Tuning a nanobody against the copper chaperone PCu(A)C

One methionine stood out at this site on PCu(A)C, a copper chaperone from Thalassotalea: the starting nanobody both rested against it and hydrogen-bonded to its backbone. Every structure and outcome described here came from a model's prediction, and none from an experiment.

Target sequence: MKKILSLAFALFTFDIAAHHLIIEQPYAKETIPGSKVNSAYMVINNHSDKSLKLLSVTSPISDRIELHEHTFVDQMMKMQQVDAITIEAGDYVALQPHGYHLMIFKPKQALKAGKEIELSLYFDDGSTATIKVPVVGLSKKSNP

Starting nanobody: EVQLVESGGGLVQAGGSLRLSCVASGIIIEFMVMAWYRQPPGNERDWVATIDGGTTKYADSVKGRFTVSRDNAKNTLYLQMNSLEPEDTATYYCWDVDLDIWGQGTLVTVSS

A model of the two together, with the target as the first chain:
């Protein structure tokens, strides 16, 4: 019974190969004077049926990009590096201010608003996503 | 419960001095890149100064007049503003660059 049902189910499914990962709304902040650190953000959607882990990010613009999160330790917010960011099957993770984010250390040139950088994201299943990431300026006329 | 709270703004005559304070709670600023920005009335927010470790950098318009510093024991960032000009009139904001946290701002008005 189970084996026949499983076979029949497999024969009748049109598996439109679910697009496994969609990266949405990527951006990086422009470099500010006196800082050697930039941040980048995005939404990572996992449309697959398996959990995925973002393990690392590389870019031509920096030799050191780290995965970070803001955490509370003894009621103090701290930023710390993490080894991976998990995106559960059928779910998403937002890399956003005060949450998970990418830290770009010592970019080889200042990131300018209106330009783009390239990021390559490496996942635990061996897949890679390479994206163009717009650089945005600071909020100009409104409070943060 | 994370906050940056600026204070020390007010009305001052041209040529005068003010010291702005930015008291942090819920974060420790000692090892953070911190900055001061200002927003003149009806204008965009402009960079003023950055402090990163022992290194400071200033906008050309304030060099020699403004000094950024911090007191790690008080978890407080300072902006000493000397030789104030009417063009320094703005709301001044403290920013933790690493954590992307802004204060609410303190108004400085410089009259001629």
């Amino acid at each position: 019974m189970k084996k026949i049902l499983s076979l029949a189910f497999a024969l009748f499914t049109f598996d439109i190969a679910a697009h496994h990962l969609i990266i949405e709304q990527p951006y990086a902040k422009e470099t500010i004077p006196g800082s050697k650190v930039n941040s980048a953000y995005m939404v990572i959607n996992n449309h697959s049926d398996k959990s995925l882990k973002l393990l690392s990010v590389t870019s031509p613009i920096s030799d050191r990009i780290e995965l970070h999160e803001h955490t509370f330790v003894d009621q103090m917010m701290k930023m710390q590096q993490v080894d991976a960011i998990t995106i559960e099957a059928g779910d998403y993770v937002a890399l956003q201010p005060h949450g998970y984010h990418l830290m770009i250390f010592k970019p080889k040139q200042a990131l300018k608003a209106g330009k783009e950088i390239e990021l390559s994201l490496y996942f635990d299943d061996g897949s890679t996503a390479t994206i163009k990431v717009p650089v945005v300026g600071l909020s100009k006329k409104s409070n943060p | 419960e994370v906050q940056l709270v600026e204070s020390g703004g007010g009305l001052v005559q041209a040529g005068g001095s003010l010291r702005l304070s930015c008291v942090a709670s819920g974060i420790i600023i000692e090892f953070m890149v911190m900055a001061w920005y200002r927003q003149p009335p009806g204008n965009e927010r402009d960079w003023v100064a950055t402090i990163d470790g022992g290194t400071t950098k200033y906008a050309d318009s304030v060099k020699g007049r403004f000094t950024v510093s911090r007191d790690n024991a008080k978890n407080t960032l300072y902006l000493q503003m000397n030789s104030l000009e009417p063009e320094d009139t703005a709301t001044y904001y403290c920013w933790d660059v690493d954590l992307d946290i802004w204060g609410q701002g303190t108004l400085v008005t410089v009259s001629s």

Numbering runs sequentially along each chain, without an antibody scheme. The methionine was target M77, held by binder V2 and G26. The binder's CDR2 loop met the target loop at P33 and G34, CDR3 reached target K29, I32, H70 and H98, and the framework lay along the target's tail from L138 onward. Each step changed the binder and was compared with the current lead, the best design up to then.

1. With K57L, predicted binding went down sharply. Binder K57, in CDR2, had lain against target P33 and G34, and the leucine variant could not be placed with confidence. Lysine's long, flexible chain may cover this loop while leaving its charge in water, which a shorter, branched leucine cannot mimic.

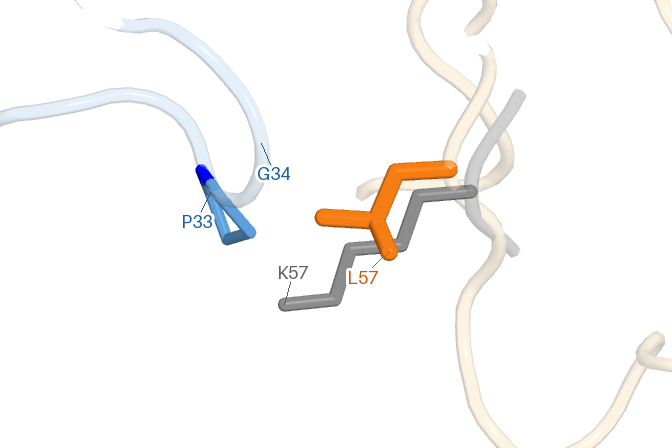
K57L beside target P33 and G34, with the old side chain gray, the new one orange and target residues blue. Here and below, any dashes link polar atoms that lie close in one sampled model; the text goes by what most predictions agree on, which may be fewer bonds.

2. In this binder, L99N greatly reduced predicted binding. Binder L99, in CDR3, had leaned on target H70 and made a backbone hydrogen bond to target H98. With asparagine, the model found no reliable arrangement of the complex. A small polar amide probably offered too little surface for this histidine- and methionine-lined patch.

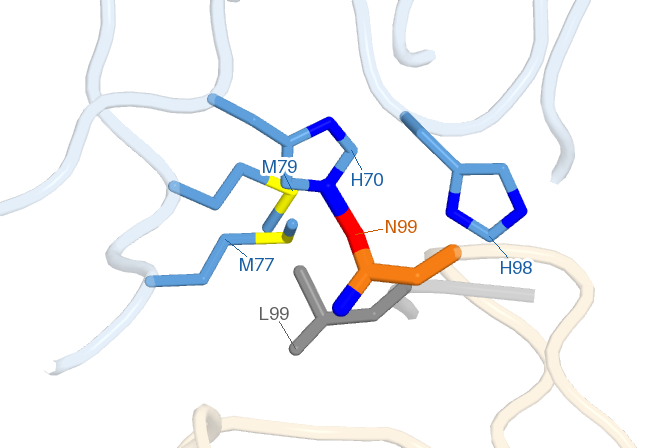
L99N near target H70, M77, M79 and H98.

3. With M32D+T55S included, the binder was expected to outbind the starting design, and it became the current lead. Neither position, in CDR1 and CDR2 respectively, touched the target consistently before or after. The contacts therefore did not explain the gain.

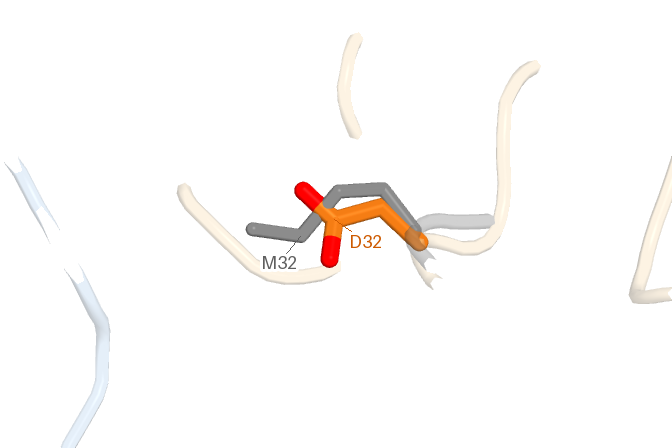
M32D, with no target residue close enough to draw.

4. Given V33T+L99H, the model expected improved binding, and both were kept. Binder position 33, in CDR1, stayed against target S35, where threonine's hydroxyl may suit a polar neighbor. At binder position 99, leucine had contacted target H70 and M79, whereas histidine met M77. A flat ring can lie well against methionine, though neither change was tested separately.

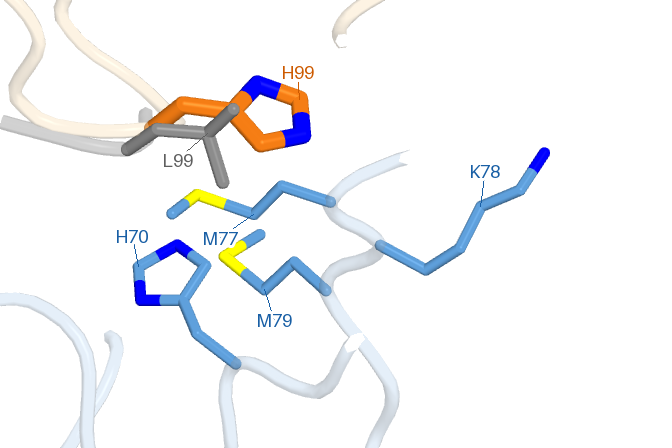
L99H among target H70, M77, K78 and M79.

5. Upon G26E, the modelled complex formed about as readily, so the current lead stood. Glutamate preserved this CDR1 position's backbone hydrogen bond with target M77, a bond that needs no particular side chain. Elsewhere, binder D100 gained a hydrogen bond to target Y41, while binder V97 left target I32.

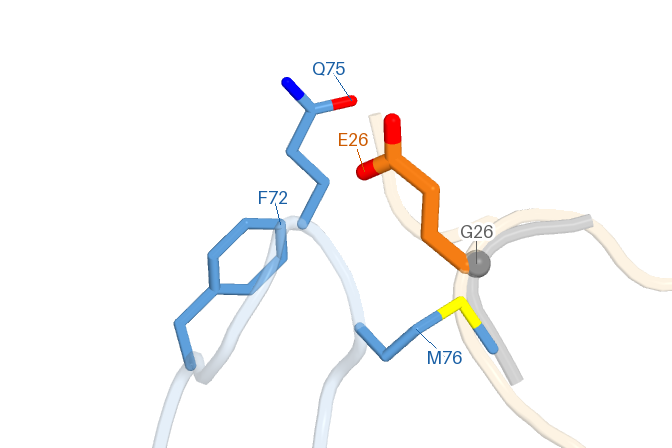
G26E near target F72, Q75 and M76.

6. Taken on its own, D98W appeared to favor binding in the model, and it was carried forward. The CDR3 aspartate had offered only a backbone hydrogen bond to target H70. Tryptophan instead spread across target V37, M79, M103 and F105. Covering this hydrophobic patch with a broad ring, in place of a charge, was the likely source of the gain.

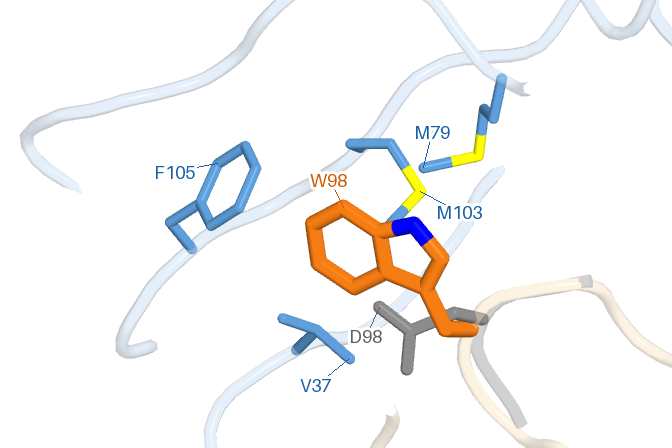
D98W against target V37, M79, M103 and F105.

7. With I27R, predicted binding went down. The CDR1 isoleucine had rested on target M77, while arginine only grazed M76 and M77. A charged group was probably a poor neighbor for these nonpolar side chains.

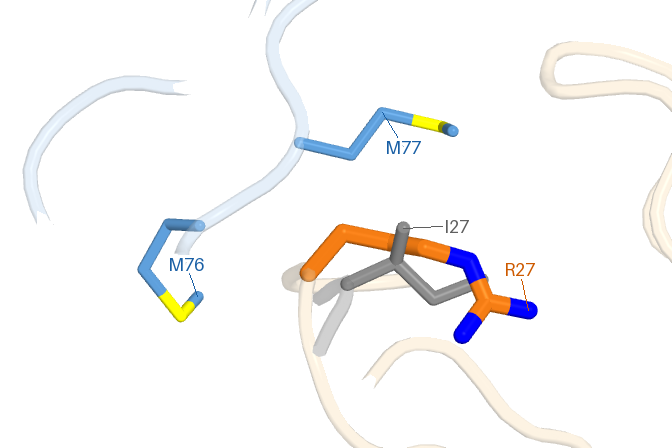
I27R beside target M76 and M77.

8. In this binder, I101V did not appreciably alter predicted binding and was not kept. Shortening the CDR3 side chain loosened its contact with target H98, while framework R45 picked up target P144. Close packing at binder position 101 seemed dispensable.

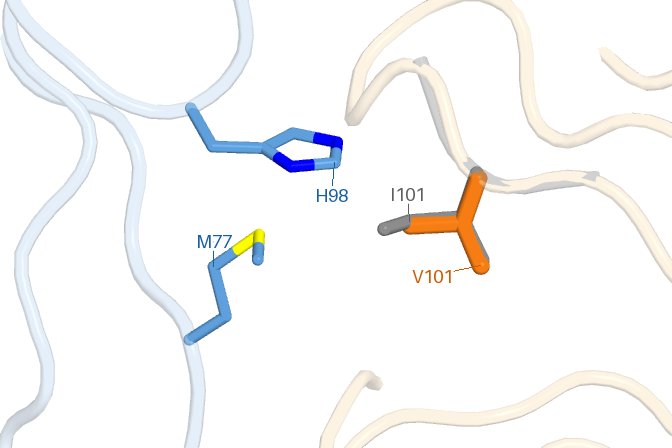
I101V near target M77 and H98.

9. With G26I+I27V included, the binder was expected to underperform the current lead. Binder I26 reached target F72 and Q75 but gave up the backbone bond with M77, and V27 only brushed target Q75, M76 and M77. Binder I28 also lost target M76, although framework E44 gained target K140. Branching next to the backbone at position 26 may have displaced CDR1, but the two changes could not be separated.

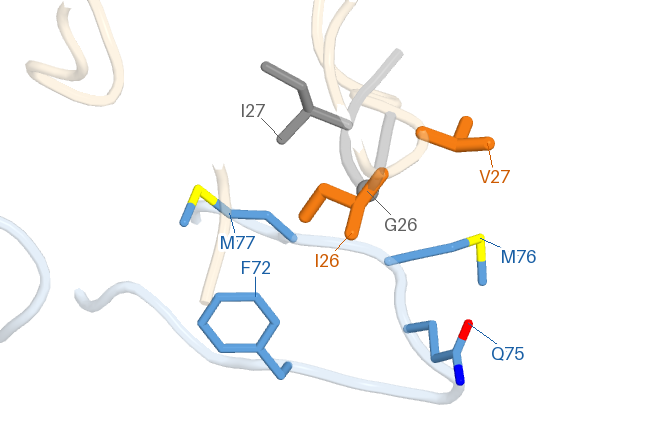
G26I+I27V near target F72, Q75, M76 and M77.

10. Given I27L+I101L, the model expected improved binding, and this became the current lead. The isoleucines had pressed on target M77 and H98 respectively, whereas L27 only skimmed M76 and M77, and L101 skimmed M77 and H98. Binder D100, however, gained packing against target K29 and a hydrogen bond to Y41. The leucines may have let CDR3 settle better, though that Y41 bond had also appeared in step 5 without a net benefit.

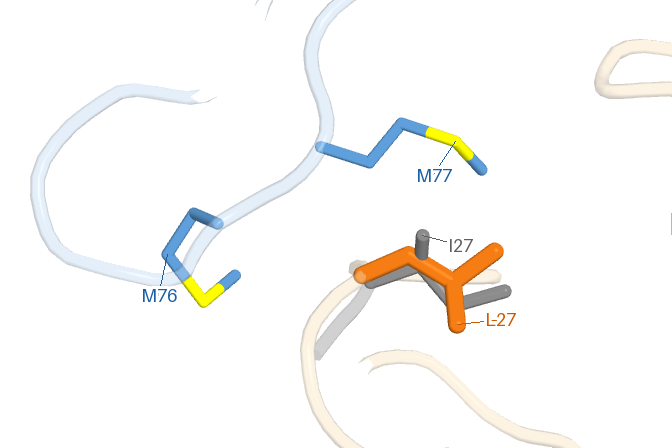
I27L beside target M76 and M77.

11. Upon T50S, the modelled complex formed about as readily, and threonine stayed. Serine kept the CDR2 hydrogen bond to the backbone of target P33, but both this position and binder K57 lost contact with target G34. Binder R45 meanwhile engaged target L138 and S139. The hydroxyl shared by threonine and serine seemed to matter more than the methyl group.

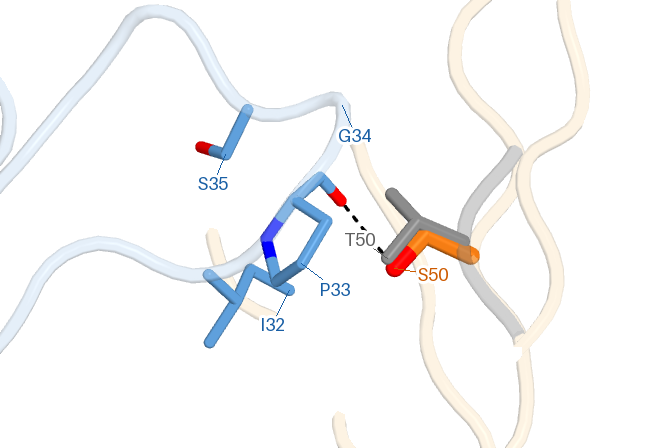
T50S beside target I32, P33, G34 and S35.

12. Taken as a pair, D52E+H99F appeared to disfavor binding in the model. In CDR2, the longer glutamate turned glancing contacts with target G34 and K36 into hydrogen bonds to S35 and the K36 backbone. Phenylalanine retained histidine's contacts and added target K78 and M79. Yet binder T33 lost target S35, and binder W98 lost target V37 and F105. The new contacts may have cost the tryptophan its seat.

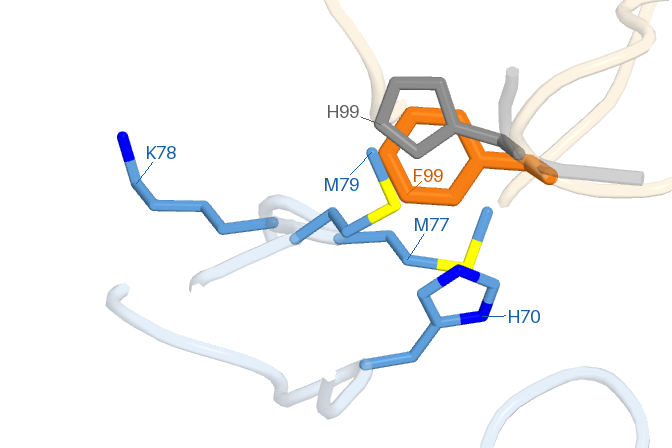
H99F among target H70, M77, K78 and M79.

13. With F31G+G54S, predicted binding went up, and both were kept. Neither the CDR1 nor the CDR2 position had a lasting target contact before or after. In the framework, however, E44 formed a salt bridge with target K140, and R45 bonded to the backbone of target L138 and lay against S139. Altered loop flexibility may have shifted the binder, but the link was unclear.

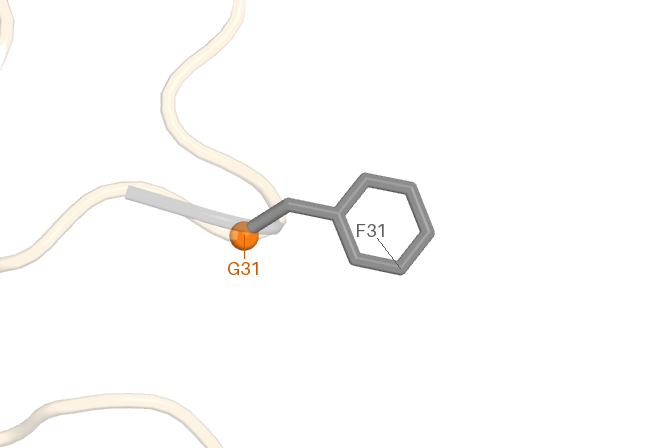
F31G, with no target residue near enough to show.

14. In this binder, H99P+D100I greatly reduced predicted binding. Proline still met target M77 and H98 but lost H70. Isoleucine touched target K29 and Y41, yet could make neither aspartate's salt bridge to the first nor its hydrogen bond to the second. Position 100 also lost its backbone bond to target H98, and binder E44 and R45 lost contacts with the tail. Removing the charge and stiffening CDR3 were both plausible causes.

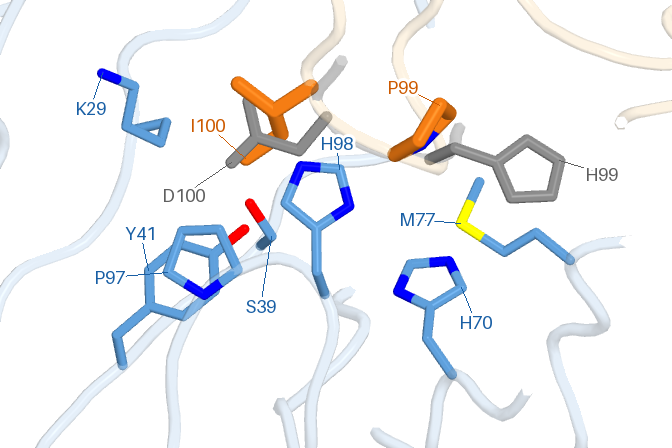
H99P+D100I near target K29, Y41, H70, M77 and H98.

15. With G26Y+W98M included, the binder was expected to fall far below the current lead. Tyrosine lost the backbone bond with target M77 and found no stable replacement, and binder I28 again left target M76. Methionine reached target V37, M103 and F105 but missed M79. Both CDR1 and CDR3 thus seemed to loosen, which a new bond from binder D52 to the target K36 backbone did not offset.

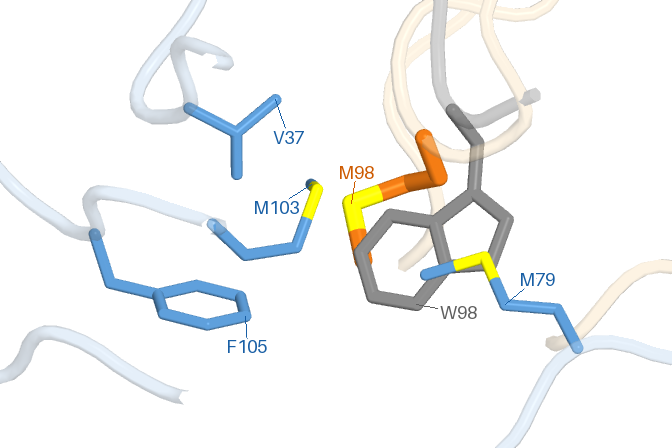
W98M against target V37, M79, M103 and F105.

16. Given W95L, the model expected improved binding, and the change was kept. This CDR3 tryptophan had contacted target I32 and L138, whereas leucine scarcely reached I32. Binder V97 regained target I32, while binder E44 lost its salt bridge with target K140. The smaller side chain may have relieved crowding, though the contacts alone did not establish this.

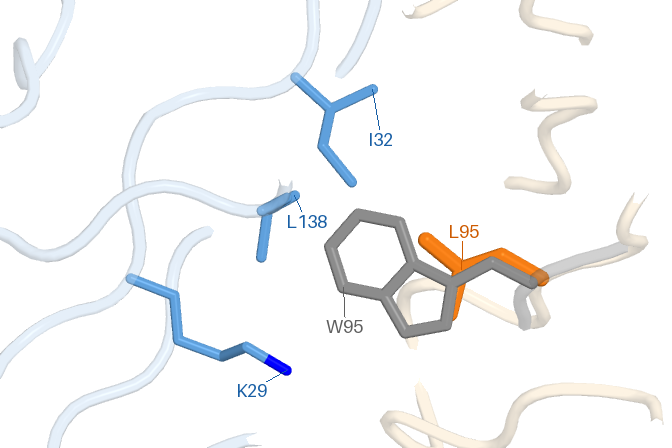
W95L near target K29, I32 and L138.

17. Upon W98F+D100P, the modelled complex formed less readily. Phenylalanine held target V37 and M79 but no longer reached M103 or F105. Proline kept the backbone bond to target H98 but lost K29 and Y41. Binder H99 gained a hydrogen bond to target H70, while E44 and R45 lost bonds to the tail. Either the smaller ring or the missing charge could have explained the decline.

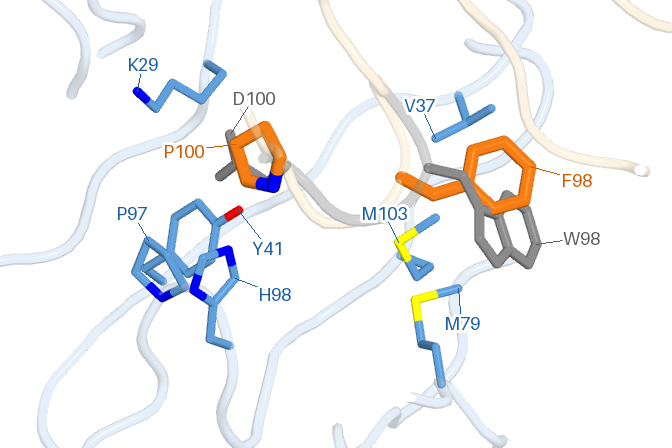
W98F+D100P near target K29, V37, Y41, M79, H98 and M103.

The best design overall came from step 16 and carried I27L+F31G+M32D+V33T+G54S+T55S+W95L+D98W+L99H+I101L. It was predicted to bind far better than the start, with a confidently modelled interface.

Final nanobody: EVQLVESGGGLVQAGGSLRLSCVASGLIIEGDTMAWYRQPPGNERDWVATIDGSSTKYADSVKGRFTVSRDNAKNTLYLQMNSLEPEDTATYYCLDVWHDLWGQGTLVTVSS

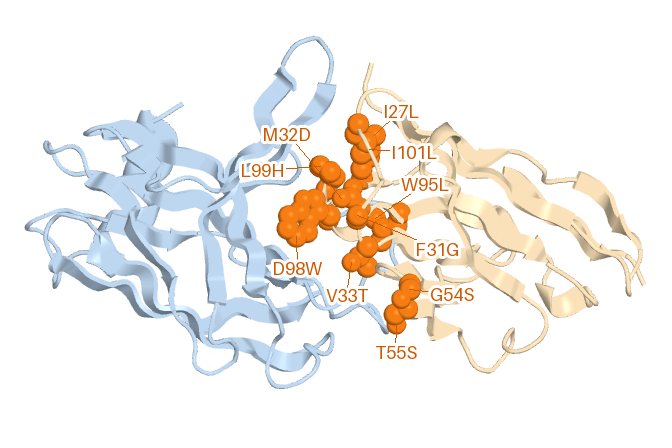
The final complex, with the target pale blue, the binder pale orange and side chains that differ from the start as orange spheres.

For this target, the predictions favored an interface centered on CDR3: tryptophan at binder position 98 over target V37, M79, M103 and F105, histidine at 99 against target H70 and M77, and aspartate at 100 facing target K29 and Y41. Leucine was preferred to tryptophan at binder position 95. In CDR1, they favored glycine or glutamate at 26, preserving the backbone bond with target M77, and a nonpolar residue at 27. A small hydroxyl side chain at binder position 50 and lysine at 57 suited the target's P33 loop, while framework E44 and R45 held its tail.

The predictions argued against K57L, L99N and I27R individually. With less certainty, since these came in pairs, they also disfavored bulky hydrophobic residues at binder position 26, smaller replacements for W98, phenylalanine or proline at 99, and removing the charge at 100.